Student: The target is an acyltransferase from Enterobacterales, possibly a single domain of it: MFYKIVALLCVPSFLTKLIYERSKFRSVVKVVTYKLIGAEIRNNVYMQGHVRLYGVKNIKINEGVFLGEGVKIISYDAKVTIGNNCLIASDCILITRNHNFSDLKIPIKKQGYTNKDILIEDDVWLGYRVVVLPGITIGKGAIVAANSVVTKNIEPNTIYGGNPARLIKYRGNHESISHM

The starting minibinder is: MKYEERRGKKADAIDKIIELLDNYDDEDDEEERDRYEDELFDTIEEIMEDDDDGGDEDLIRVLAALLYYAARR

Backbone model:
């Protein structure tokens, strides 16, 4: 990939007109920058504007992932893995860190952190403004409705929504069979 | 001239990207690394949101700077 990008930079302007929409080229610049500073990002990842990855060495983004405008992945001292072909809509937040709070004698900000991994399996769709809390696994093919807060693991091929997110139904024709 | 002034501002921004990458790479403090990262991507986003006559050329120059930085590390 690196040498292909260098080749594109050396190609006469005629050929650059044949290659990419400007929005795709902007995404490539951001992806390359994040890879340079330590993120593991596979092929065909698309980043809209204002995507931010913190704790980049702990982040793995697999093939075909779409990261919408303003998505934040905050991966301090724990890992965030995003599976193939996930659609992460605008303004989603994935955060691995919580403040500790059990000691009533010390201010919360001085009690340190607990960090837990987040795993988003393949073919997951997170709606706009979904929040994923530390330690969550979202199962393959799940859909999370917009504005949801995911506080518990989500089963494969389900649709969850709300704050806190709850099962709404199963994907496909499975629901019609179950309700007979 | 207006064109030359805009090119001077964009050249300064590209040099800033390289400096921010160096600062990021040298910094061990999590909060300071985040500050450098934010400034780095804010700078890149500003260049990419500029729709003037040189937009595509500027994006190519940013990428060249990133590749130059990678090669010299």
């Amino acid at each position: 990939m690196f040498y292909k990008i260098v080749a594109l930079l050396c190609v006469p302007s005629f050929l650059t007109k044949l290659i990419y929409e400007r929005s795709k080229f902007r995404s490539v610049v951001k992806v390359v920058t994040y890879k340079l500073i330590g993120a593991e990002i596979r092929n065909n990842v698309y980043m809209q504007g204002h995507v931010r990855l913190y704790g980049v060495k702990n982040i793995k983004i697999n093939e075909g992932v779409f990261l919408g405008e303003g998505v934040k992945i905050i991966s301090y001292d724990a890992k965030v893995t995003i599976g193939n072909n996930c659609l992460i809509a605008s303004d989603c937040i994935l955060i691995t860190r919580n403040h500790n709070f059990s000691d009533l004698k010390i201010p919360i900000k001085k009690q340190g952190y607990t960090n837990k991994d987040i795993l988003i399996e393949d073919d997951v769709w997170l709606g706009y403004r979904v929040v994923v809390l530390p330690g969550i696994t979202i199962g393959k093919g799940a859909i999370v409705a917009a504005n949801s807060v995911v506080t518990k693991n989500i089963e494969p091929n389900t649709i969850y929504g709300g704050n806190p997110a709850r099962l709404i139904k199963y994907r496909g024709n499975h629901e019609s069979i179950s309700h007979m | 001239m207006k064109y030359e002034e805009r090119r001077g501002k964009k050249a300064d921004a590209i040099d800033k990207i390289i400096e921010l990458l160096d600062n990021y790479d040298d910094e061990d403090d999590e909060e300071e690394r985040d500050r450098y990262e934010d400034e780095l991507f804010d700078t890149i986003e500003e260049i990419m949101e500029d729709d003037d006559d040189g937009g595509d050329e500027d994006l190519i120059r940013v990428l060249a700077a990133l590749l130059y930085y990678a090669a010299r590390r």

Tutor: All structures and binding effects discussed here are predicted by computation rather than measured in a laboratory.

Student: What happens with L21->A, in the binder's first helix?

Tutor: The variant scores far below the starting design. L21 only grazes the target's I37, yet with alanine there is no reliable bound pose. So light a contact hardly explains the loss; the leucine may also support the binder's own helix packing.

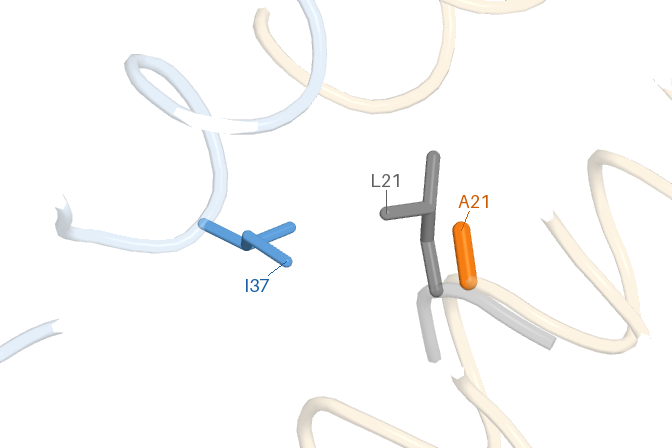
L21->A beside the target's I37, with the old side chain in gray, the new one in orange and target residues in blue. Here and below, any dashes link polar atoms that lie close in one sampled model; the description keeps to bonds found in a majority of the models.

Student: And I60->L, in the third helix?

Tutor: The modelled interface is essentially unchanged. Isoleucine brushes the target's L9 and F25, while leucine brushes L15 and F25. Either hydrophobic shape seems adequate for such a peripheral contact, and the starting sequence remains the working design.

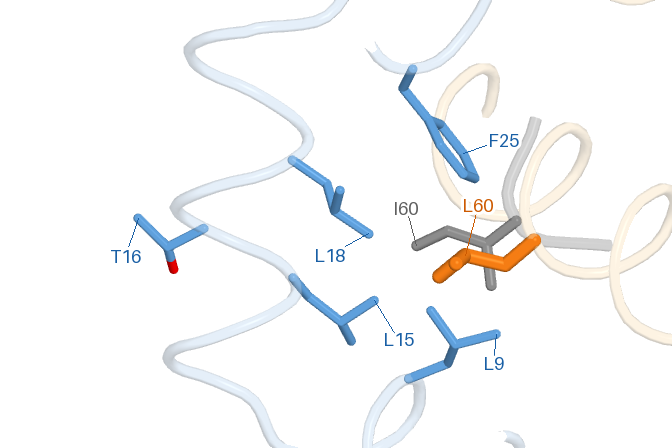
I60->L with the target's L9, L15, T16, L18 and F25.

Student: What does M48->F do in the second helix?

Tutor: It is predicted to boost binding greatly. Methionine rests against the target's R26 and V29, with a backbone hydrogen bond to R26. Phenylalanine keeps that packing and adds F25, while the backbone bond shifts to R22. Nearby, the binder's I44 gains contact with V29 and its E45 pairs with R26, although its E37 loses contact with Y34 and I37. The broad, rigid ring probably covers this face of the target helix better than a flexible methionine. This variant becomes the working design.

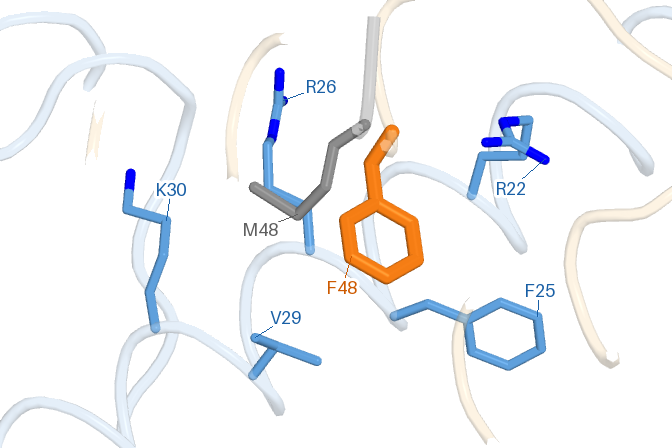
M48->F with the target's R22, F25, R26, V29 and K30.

Student: With F48 in place, how does D58->E fare in the third helix?

Tutor: The modelled interface deteriorates sharply. D58 forms a salt bridge with the target's R22, whereas glutamate finds no stable partner on the target. The charge is the same, so the extra methylene may put the carboxylate out of position. The binder's Y69 also loses contact with the target's L36. D58 stays.

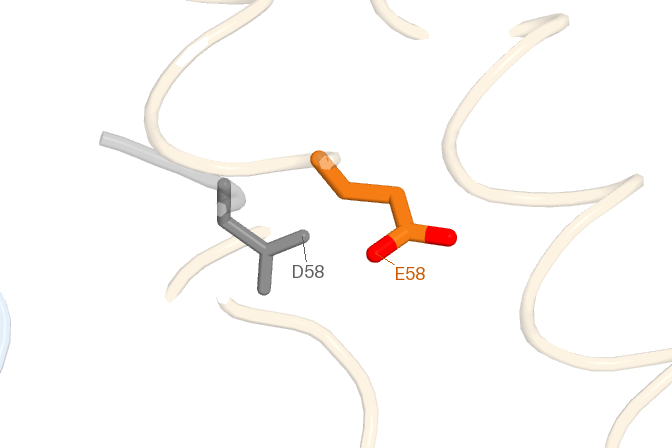
D58->E, with the old binder overlaid on the new pose and no target residue near enough to draw.

Student: What about E45->D, in the second helix?

Tutor: It scores about level with the working design. Glutamate forms salt bridges with the target's R26 and K30, lies against G49 and H50, and hydrogen-bonds to the H50 backbone. Aspartate keeps the K30 and H50 interactions, gives up G49, and trades R26 for R52. With several positive groups nearby, either length of acid can apparently find partners. The working design keeps E45.

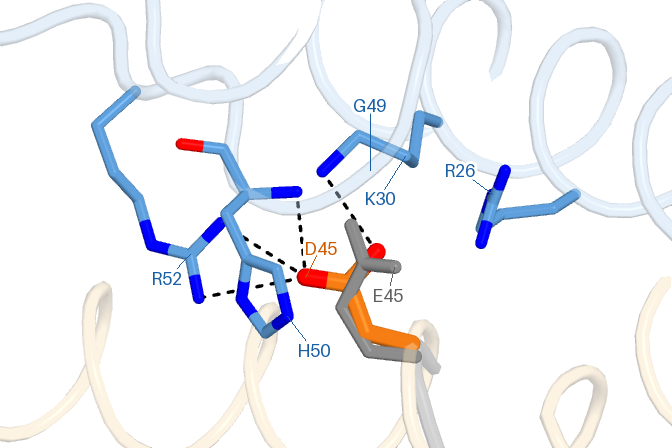
E45->D with the target's R26, K30, G49, H50 and R52, the old binder overlaid on the new pose.

Student: One turn earlier on that helix, what comes of F41->Q?

Tutor: Predicted binding is greatly diminished. F41 nestles among the target's K30, T33, Y34, I37 and R52. Glutamine still lies against Y34 and R52 and makes a hydrogen bond to K30, but it loses T33 and I37. That bond seems poor compensation for a ring that can cover both nonpolar residues and the carbon stems of lysine and arginine. F41 is retained.

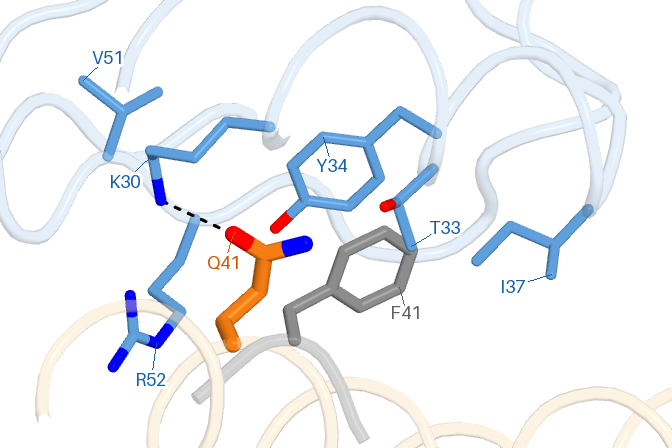
F41->Q with the target's K30, T33, Y34, I37, V51 and R52.

Student: And next door, L40->E?

Tutor: This variant scores far below the working design. The binder's L40 sits against the target's T33, and with glutamate the prediction settles on no dependable pose. A likely reason is the cost of burying a charge where leucine offered a nonpolar surface.

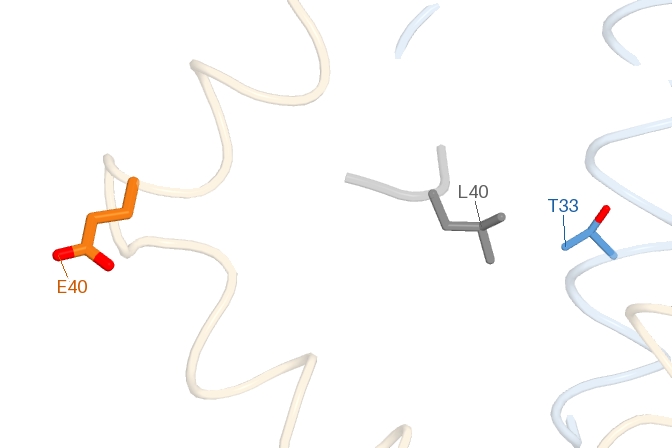
L40->E with the target's T33, the variant overlaid on the earlier design's pose.

Student: How does F41->A compare with the working design?

Tutor: The modelled interface deteriorates severely, and no trustworthy pose remains. Alanine's methyl group could not span the site the ring occupies between the target's K30, T33, Y34, I37 and R52. Together with the glutamine variant, this suggests that the site needs nonpolar bulk.

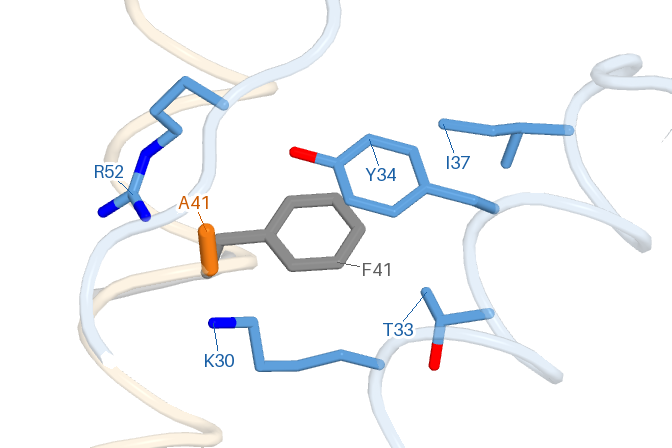
F41->A with the target's K30, T33, Y34, I37 and R52, the variant overlaid on the earlier design's pose.

Student: Back in the first helix, what is the effect of L21->Y?

Tutor: It is predicted to diminish binding substantially. Leucine lightly touches the target's T33 and I37, and tyrosine packs more fully against L36 and I37. Elsewhere, though, the binder's I44 and V62 lose the target's V29, and its L66 loses V32. The larger ring may displace the neighbouring helices. Since alanine also fares badly, the position seems to need something close to leucine's size, and L21 stays.

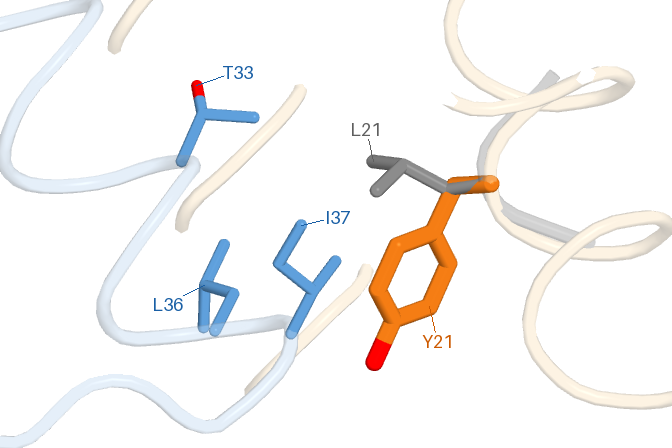
L21->Y with the target's T33, L36 and I37.

Student: What does the mutation L40->R give?

Tutor: A variant that scores far below the working design. Leucine's contact with the target's T33 gives way to a complex with no reliable arrangement. Both charge signs now produce this result, which points to a need for a nonpolar side chain, whether for the interface or for the binder's own core. L40 is kept.

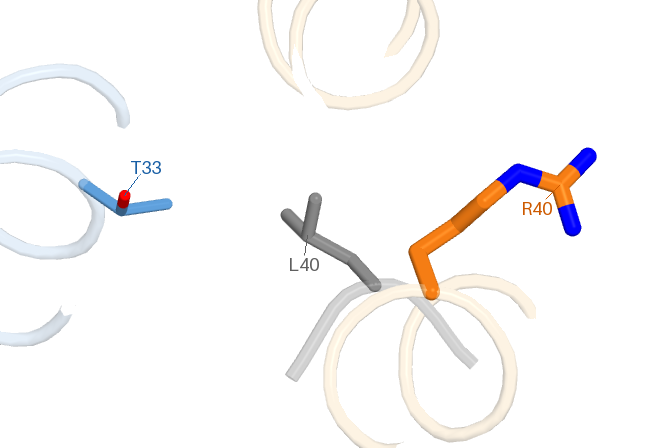
L40->R with the target's T33.

Student: And D34->F, earlier in the second helix?

Tutor: The modelled interface deteriorates, though less drastically. D34 lies against the target's Y54 and Y76 and hydrogen-bonds to Y76. Phenylalanine touches both tyrosines and adds G55, but cannot make that bond. The binder's E30 and E37 gain hydrogen bonds to the target backbone, while farther along I44 loses V29 and E45 loses its salt bridge with R26. Those gains apparently do not repay the losses, so D34 remains.

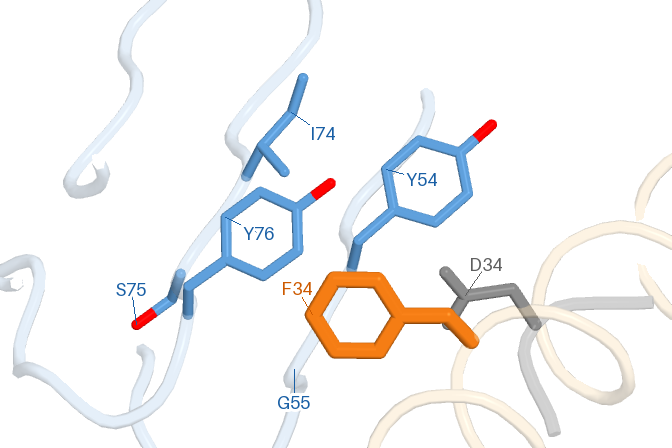
D34->F with the target's Y54, G55, I74, S75 and Y76.

Student: What about E37->D, on the same helix?

Tutor: The prediction is for greatly diminished binding. E37 rests against the target's Y54, whereas aspartate only skims I37 and L53. As the charge is unchanged, glutamate's value probably lies in its reach and the carbon chain it lays against the tyrosine. The working design keeps it.

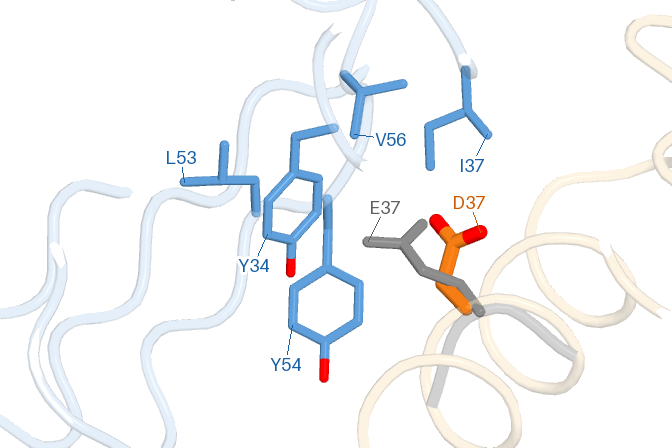
E37->D with the target's Y34, I37, L53, Y54 and V56.

Student: How does D38->T turn out?

Tutor: It scores far below the working design. The binder's D38 forms a salt bridge with the target's R52, and both hydrogen-bonds to and leans on Y54. Threonine retains only a faint touch on Y54. Its short, neutral side chain seems unable to replace a carboxylate that serves the arginine and tyrosine together, so D38 stays.

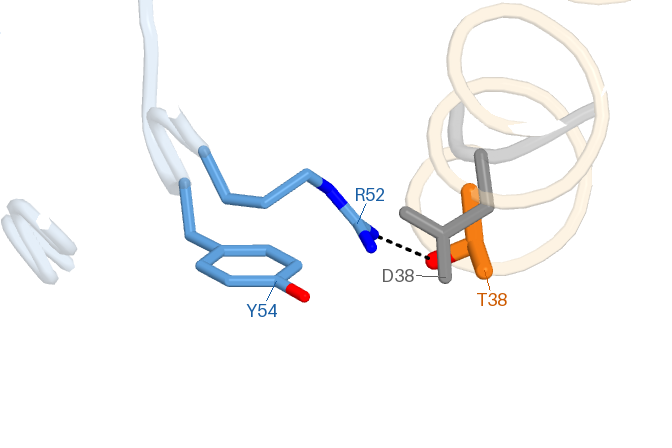
D38->T with the target's R52 and Y54.

Student: In the third helix, what does L66->I do?

Tutor: It is predicted to diminish binding, by a clear but less extreme margin. Leucine fits against the target's V32 and L36. Isoleucine makes only glancing contact with V29, V32, T33 and L36, and the binder's E30 loses a salt bridge with R97. Branching closer to the backbone probably spoils the fit despite similar hydrophobicity. L66 is retained.

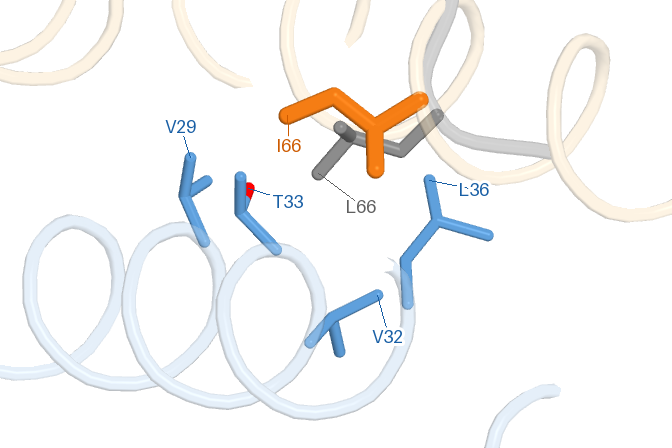
L66->I with the target's V29, V32, T33 and L36, the old binder overlaid on the new pose.

Student: And D56->E, near the start of that helix?

Tutor: The modelled interface clearly improves. In the working design D56 lies against the target's F25, and glutamate does the same, so the contacts do not explain the gain. Glutamate's greater preference for helices might contribute. The mutation is carried forward.

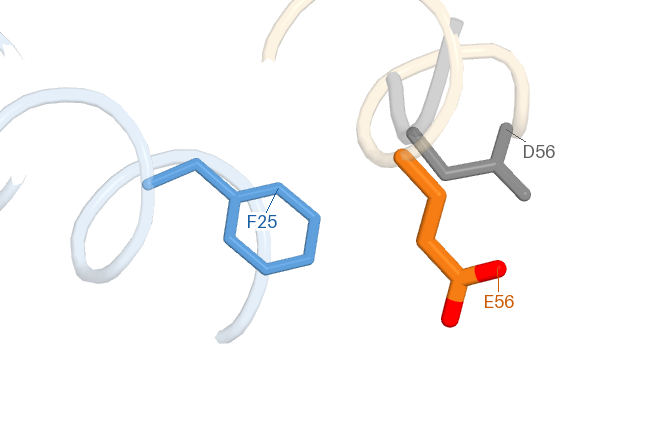
D56->E with the target's F25.

Student: Which design comes out best overall?

Tutor: The one combining M48->F and D56->E, which scores far above the start and has a confidently predicted interface. Its sequence is: MKYEERRGKKADAIDKIIELLDNYDDEDDEEERDRYEDELFDTIEEIFEDDDDGGEEDLIRVLAALLYYAARR

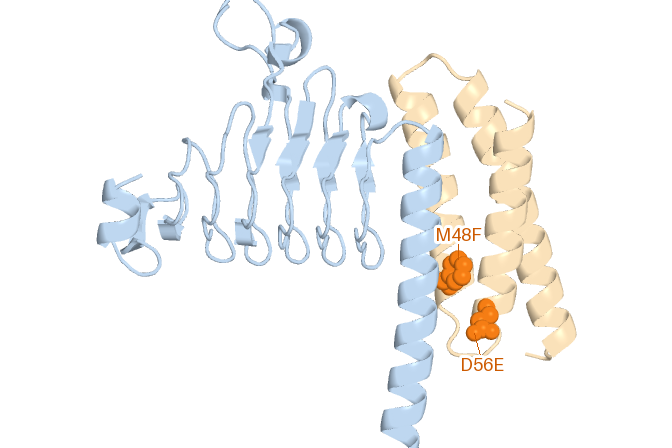
The whole final complex, with the target in pale blue, the binder in pale orange and the side chains that differ from the start as orange spheres.

Student: So what does this target want from a binder?

Tutor: The predictions favor well-fitted nonpolar side chains along the target helix from F25 to I37. Phenylalanine suits binder position 48, over F25, R26 and V29, and position 41, among K30, T33, Y34 and R52. Leucine is preferred at 40 against T33, at 66 against V32 and L36, and at 21, where both a smaller and a larger residue score poorly.

Beside that patch, they favor acids facing the target's basic residues and tyrosines: D38 for R52 and Y54, D34 for Y76, and E37 along Y54. Length matters, with glutamate preferred at 37 and 56 and aspartate at 58. Position 45 accepts either acid, and position 60 either isoleucine or leucine.

The changes they disfavor are a charge at 40, a small or polar residue at 41, and loss of the carboxylate at 34 or 38. They also warn against adding bulk at 21 or 34, where new local contacts come with lost ones elsewhere along the interface.